Designing a minibinder against the myosin-XV MyTH4 domain

The starting design is a helical minibinder of 68 residues that the model cannot place with confidence on its target, the MyTH4 domain of human unconventional myosin-XV. All structures and binding effects described here are computed predictions, and none has been measured.

Target sequence: MLTVPLRTPLTQLPAEHHAEAVSIFKLILRFMGDPHLHGARENIFGNYIVQKGLAVPELRDEILAQLANQVWHNHNAHNAERGWLLLAACLSGFAPSPCFNKYLLKFVSDYGRNGFQAVCQHRLMQAMGRAQQQGSGAARTLPPTQLEWTATY

Starting binder sequence: MSKLELIELYKELGFSKEQKEMIEDLLDASDQFERVFKKVVEKIKKSGKKKDGDEVFDLIFREFEKSQ

This is the structural model for those sequences.
Amino acid sequence: MLTVPLRTPLTQLPAEHHAEAVSIFKLILRFMGDPHLHGARENIFGNYIVQKGLAVPELRDEILAQLANQVWHNHNAHNAERGWLLLAACLSGFAPSPCFNKYLLKFVSDYGRNGFQAVCQHRLMQAMGRAQQQGSGAARTLPPTQLEWTATY
Amino acid sequence: MSKLELIELYKELGFSKEQKEMIEDLLDASDQFERVFKKVVEKIKKSGKKKDGDEVFDLIFREFEKSQ
């Protein structure tokens, strides 16, 4: 878990996406740690992060890796729960690459708590099934609805 | 938009510290957010009406959501 902004991506990214990876990490930190980010603004802010992964497939592994990194050994229960919420929201929209898939499945299975293990496992398997059938273009075209955010359980 | 222009704008709109920081993170991360932000600001300036800072902040987020 990092407490300061990234300087470089966590994954192997083309240089053209490095600035985006750094900016996304700042948004993840704010989503997880800002106590005034709630309600409709929370959903809009979180959906921007999900939409970035939907729109830029090259960033999907990086976004998922950044979230896994921030929830791992995060002793702030509220902050960690928000990280798991955002991870579950991302998995409703897109899958990791085949290379990252097994790592992420093991991670959510080993460390998922408070219902997030089952939710993330289920969404990961659904996203992988879509990706296998139609490739990377099989991701959802729209971010999670407000009901999907509130029904994440 | 220059740093000085943003500082004056935040004063005119009455944004809290938290609102400024959230706006700046999104401006850094998103060209689309910047386009929406500029459009909303121009519209408010042309209307000549004073707006409550919280109303403007919420309007920016609603317009950003629509642009997605």

Each variant is made from the baseline, the best design so far, and compared with it. Changes are always to the binder.

1. Q: What do M22Q and E65Q do?

A: Predicted binding is greatly improved, and this variant becomes the baseline. The binder now has a defined position. On its second helix, Q22 lies against target R30 and F45 and hydrogen-bonds to target D34 and R41. On its fourth, Q65 rests on target I44. An amide plausibly suits that polar pocket better than methionine, but either change could be responsible.

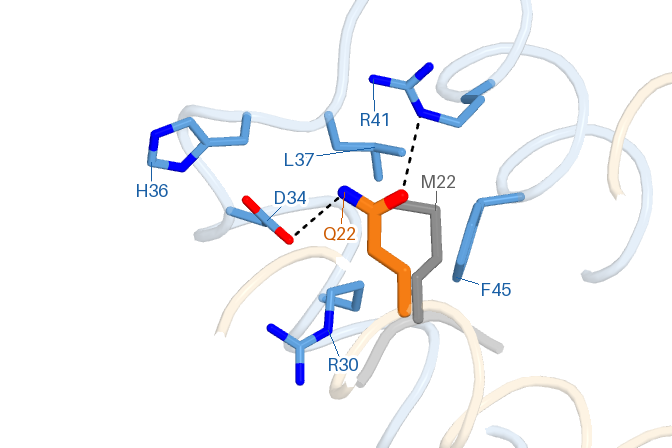
M22Q near target R30, D34, R41 and F45, with the old side chain gray, the new one orange and target residues blue. Each close-up shows one of several predicted models, with close polar atoms joined by dashes; the text follows the consensus of the predictions, so the two can differ.

2. Q: How does a variant with E21W, D58Y and Q65F fare?

A: It comes out far behind in the prediction. Aromatic rings replace the salt bridges from binder E21 to target R30 and from binder D58 to target R41, along with the glutamine touching target I44. No reliable placement remains, perhaps because the arginines lose acidic partners.

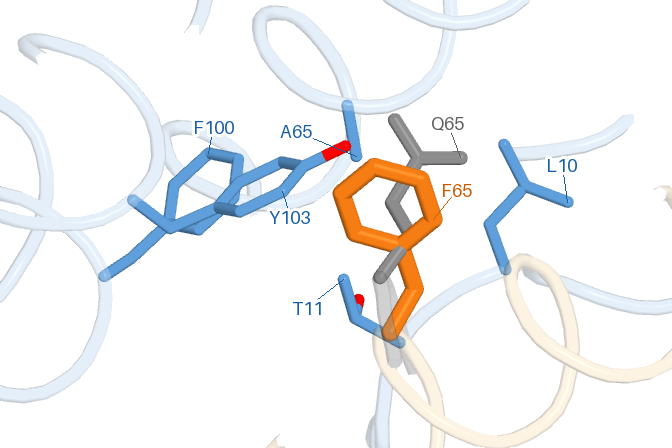
Q65F, shown with target L10, T11, F100 and Y103.

3. Q: What follows from E18S, A29Q and F64V?

A: The binder is much less likely to bind, by the model, and its position becomes uncertain. In the baseline, E18 touches target H36, A29 sits against target L27 and Y48, and F64 covers target I44 and Y48. Glutamine may crowd the alanine's space, while serine and valine may fall short of their partners.

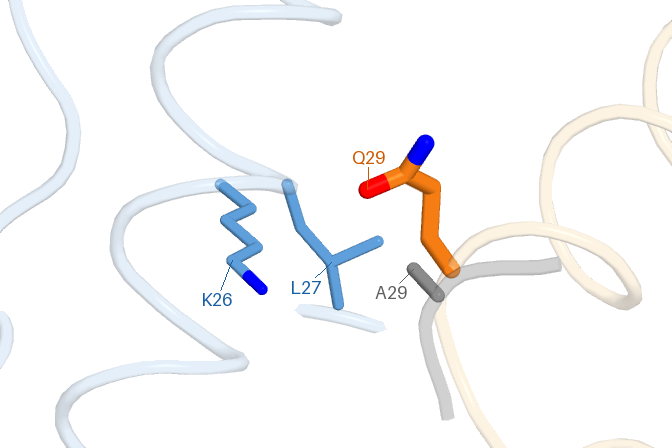
A29Q, shown with target K26 and L27.

4. Q: What is the effect of Q19D, Q22Y and F64W?

A: These changes are expected to enhance affinity, and all are carried forward. Binder D19 forms a salt bridge with target R41, where glutamine had no lasting contact. Binder Y22 keeps the hydrogen bond to target D34, adds one to the target L37 backbone and spreads across the pocket, probably filling it better. Binder W64 touches target Y48 but not I44. The binder also shifts: its D54 pairs with target R41, and its D25 replaces D28 as partner to target K26.

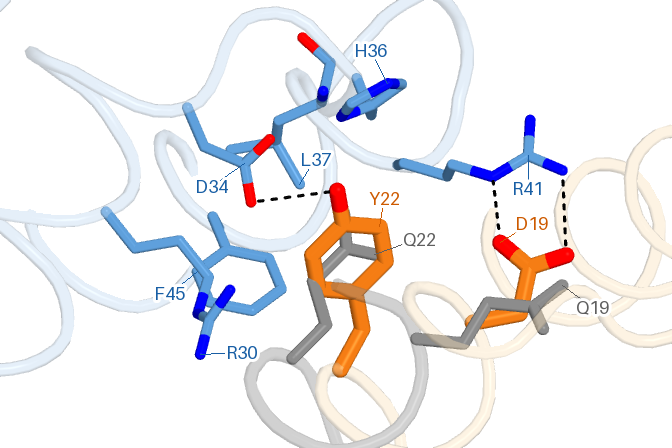
Q22Y and Q19D, shown with target R30, D34, L37, R41 and F45.

5. Q: What happens with E18Y, L26I and A29L?

A: Predicted binding is sharply reduced, with no dependable docking. Baseline E18 meets target H36, L26 meets target I44 and F45, and A29 lies close enough to target Y48 for a backbone hydrogen bond. Added bulk or altered branching could spoil that close fit.

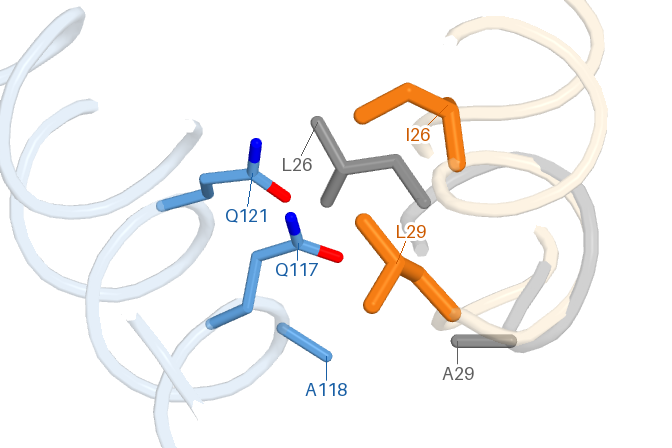
A29L and L26I, shown with target Q117, A118 and Q121.

6. Q: How do Y22S, D54Y and I60F compare with the baseline?

A: They fall far behind in the prediction, and the binder has no settled position. Serine is probably too small to replace the tyrosine in the pocket. D54Y also removes a salt bridge to target R41, and I60F enlarges a side chain already touching target I44.

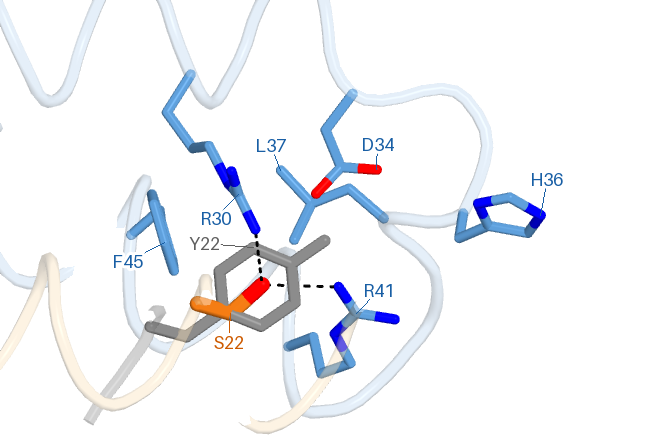
Y22S, shown with target R30, D34, L37, R41 and F45.

7. Q: What comes of F57Y, F61H and Q68I?

A: Expected affinity drops steeply. Binder Y57 still lies on target R41, and I68 trades target Q51 and P143 for L142. Whereas binder F61 pressed against target N43, I44 and Q146, histidine only grazes I44 and N47. Binder I60 also leaves target I44, so poorer cover of this hydrophobic residue is a possible cause.

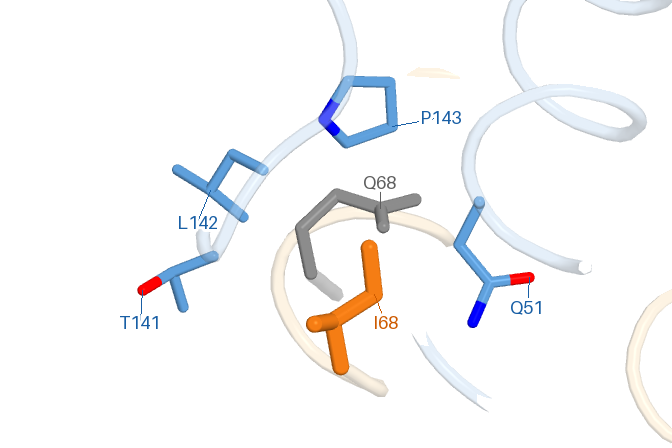
Q68I, shown with target Q51, L142 and P143.

8. Q: What do L9I, K20Q and F61L do?

A: The variant comes out slightly ahead in the prediction and becomes the baseline. Binder L61 keeps contact with target N43 and I44 and exchanges Q146 for A40, suggesting that a smaller hydrophobic group is enough. Binder D28 regains its salt bridge to target K26. Binder positions 9 and 20 make no lasting target contact before or after.

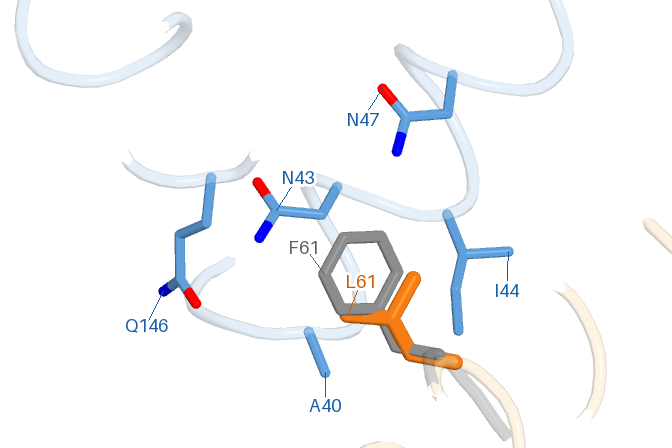
F61L, shown with target A40, N43, I44 and Q146.

9. Q: How does Y22Q fare together with D25W?

A: Predicted binding is greatly reduced. Binder Q22 still hydrogen-bonds in the pocket but touches less of it. Binder W25 leans on target K26, L27 and R30 without the aspartate's salt bridges to K26 and R30, and binder D28 loses its bridge too. Both looser packing and lost charge pairing may contribute.

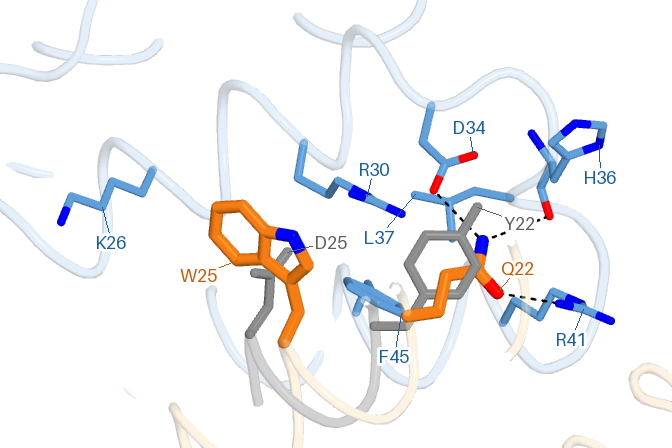
Y22Q and D25W, shown with target K26, R30, D34, R41 and F45.

10. Q: What is the result of Y22R, D25Y and F57E?

A: Predicted binding is essentially unchanged, and the baseline stays. Binder R22 pairs with target D34 but sits near the positive R30 and R41. Binder E57 pairs with target R41 but sits near the negative D34. Binder Y25 gives up salt bridges and lies on target R30 and F45. The binder shifts, adding contacts with target L27 and Y48 while its D19 and E21 lose their bridges, so gains may offset losses.

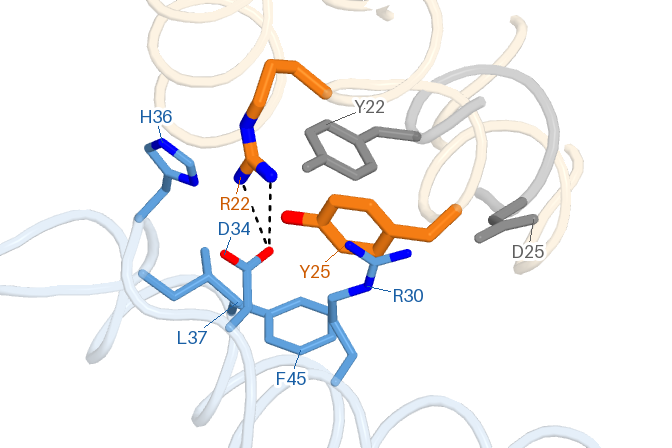
Y22R and D25Y, shown with target R30, D34, H36 and F45.

11. Q: What about E18Y, L26E and F57E?

A: By the model, binding is far less likely, and no clear arrangement emerges. L26E puts a charge where leucine met the hydrophobic target I44 and F45, which is probably costly. The other changes alter the binder's contacts with target H36 and R41 and may share the blame.

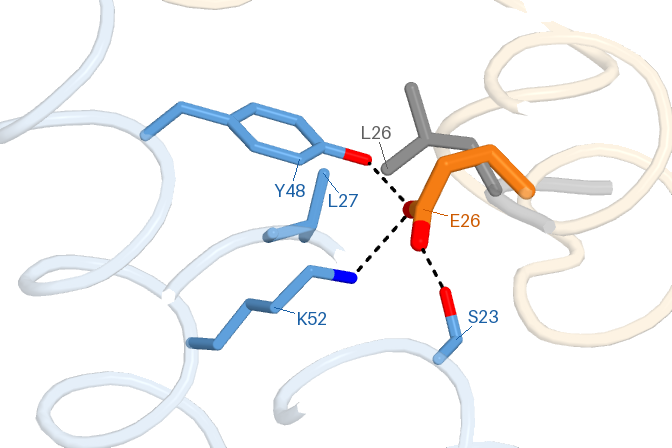
L26E, shown with target S23, L27, Y48 and K52.

12. Q: What happens when Y22R comes with D52S and F57L?

A: This combination is expected to reduce affinity greatly. Binder R22 again trades the tyrosine's broad fit for a bridge to target D34, close to the like charges of target R30 and R41. Binder L57 still touches R41, and position 52 stays out of the interface. Unlike variant 10, this one adds no acid that might ease the repulsion.

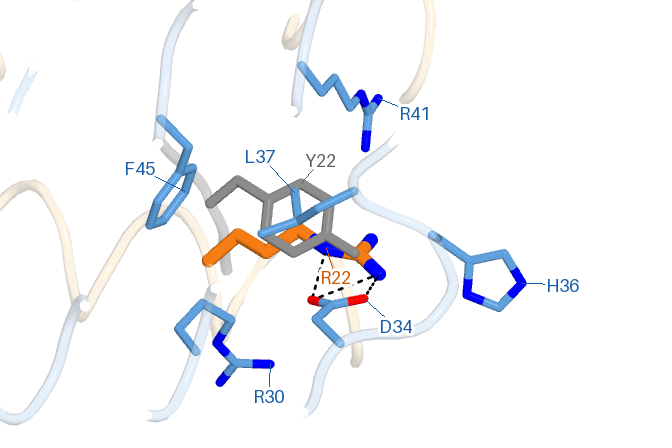
Y22R, shown with target R30, D34 and R41.

13. Q: What do D25W and D54E do?

A: The variant ends far behind in the prediction and cannot be placed reliably. D25W removes the charge that paired with target K26 and R30, while D54E only lengthens the acid facing target R41. The first seems more disruptive, but neither is tested alone.

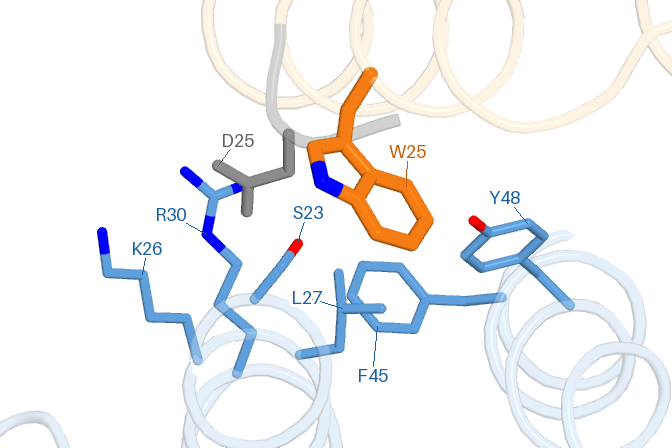
D25W, shown with target K26, L27, R30 and F45.

14. Q: How do Y22W, D58N and W64F fare?

A: Predicted binding falls sharply. Binder W22 touches the same pocket residues as tyrosine and bonds to target D34, but misses the target L37 backbone. Binder F64 merely brushes target I44, where tryptophan now covers both I44 and Y48. Binder position 58 remains marginal, and D25 and D28 lose their bridges to target K26. These losses may add up.

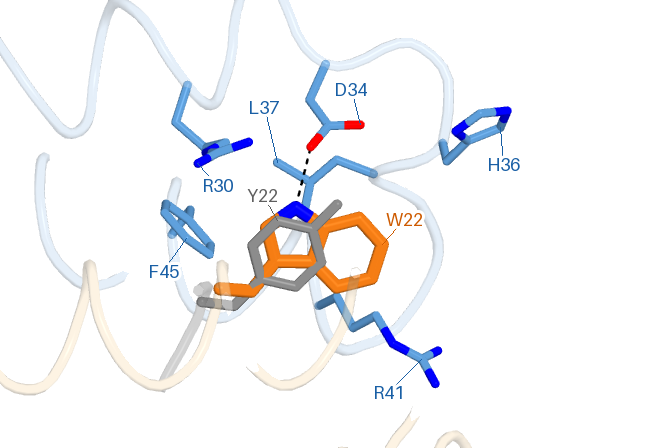
Y22W, shown with target R30, D34, L37, R41 and F45.

15. Q: What follows from D19Y and D58Y?

A: Modelled affinity is much lower, and the binder's placement is uncertain. D19Y removes a salt bridge to target R41. Binder D58 only skims target A40, so it has little contact to lose, although a large ring may not fit there.

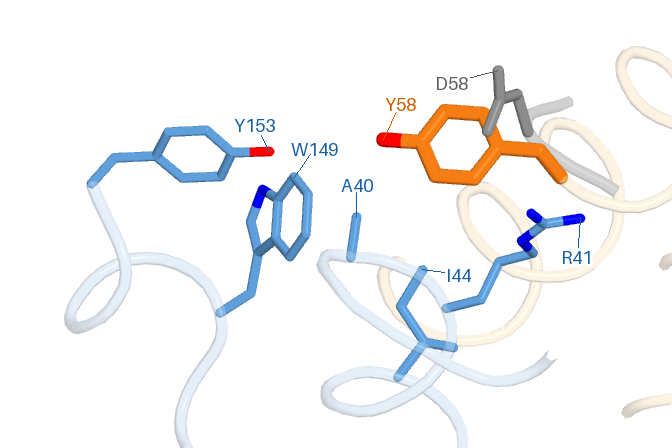
D58Y, shown with target A40, R41 and I44.

16. Q: What is the effect of L13M, F37L and K51L?

A: Predicted binding is reduced. None of these binder positions touches the target steadily, before or after, so direct contacts do not explain it. Elsewhere, binder Y22 loses its bond to the target L37 backbone while binder F33 and W64 gain contacts, which may reflect repacking within the binder.

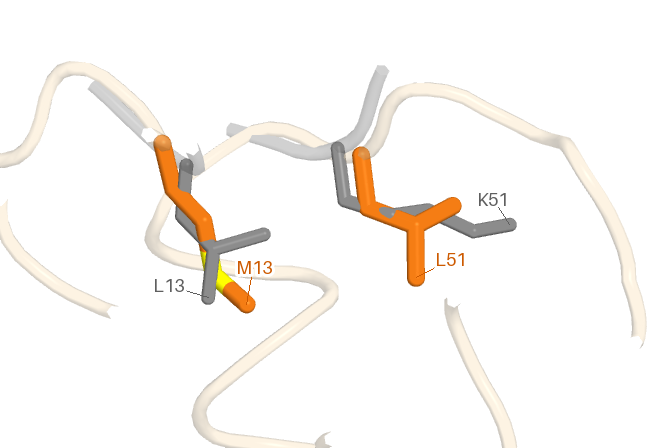
The binder changes L13M and K51L in close-up.

17. Q: What comes of D25F, L26F and F57I?

A: The model makes binding much less likely and finds no convincing fit. D25F removes the bridges to target K26 and R30, L26F adds bulk against target I44 and F45, and F57I takes away the ring beside target R41. Lost charge and crowding are both plausible causes.

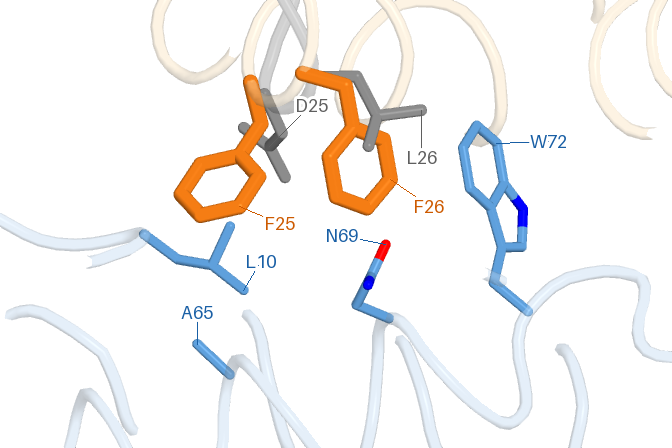
D25F and L26F, shown with target L10, A65, N69 and W72.

18. Q: How does a variant with E18S, D19A and D25Y fare?

A: It trails far behind in the prediction. Binder S18 exchanges contact with target H36 for hydrogen bonds to R30 and D34, and binder Y25 reaches target S23, L27 and Y48. However, the salt bridges from binder positions 19 and 25 vanish, and the shifted binder draws Y22 away from target L37 and R41. The new contacts apparently do not compensate.

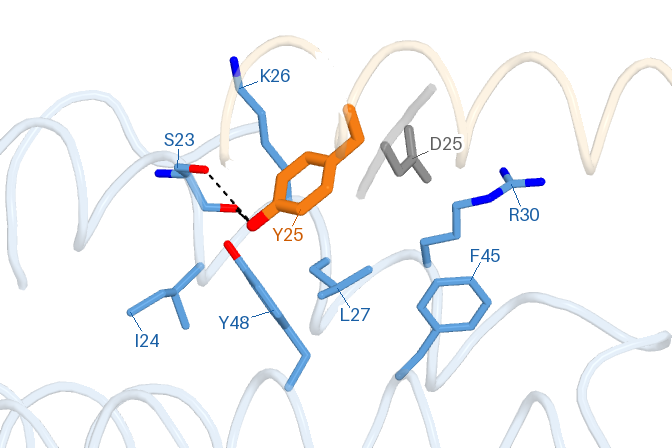
D25Y, shown with target S23, L27 and Y48.

The best design overall is variant 8, far ahead of the start in predicted binding. It carries L9I, Q19D, K20Q, M22Y, F61L, F64W and E65Q.

Final binder sequence: MSKLELIEIYKELGFSKEDQEYIEDLLDASDQFERVFKKVVEKIKKSGKKKDGDEVFDLILREWQKSQ

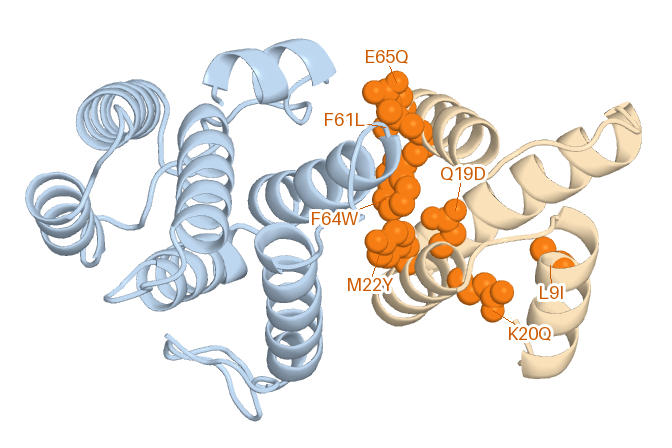
The final complex, with the target pale blue, the binder pale orange and side chains that differ from the start as orange spheres.

The predictions favor a binder that meets this target's basic residues with acids: D19 and D54 for target R41, E21 and D25 for target R30, and D25 and D28 for target K26. At binder position 22 they favor tyrosine, whose ring fills the pocket around target R30, R41 and F45 while it hydrogen-bonds to target D34 and the L37 backbone. Next to this polar region, they favor hydrophobic cover for target I44, F45 and Y48, supplied by binder L26, a small A29, I60, L61 and a large W64, with F57 resting on target R41.

The predictions generally disfavor swapping the binder's interface acids for aromatics, placing polar side chains at positions 26 or 61, and enlarging positions 26 or 29. These preferences are inferred from grouped changes, and variant 10 shows that even Y22 and D25 can be replaced at little predicted cost in one combination.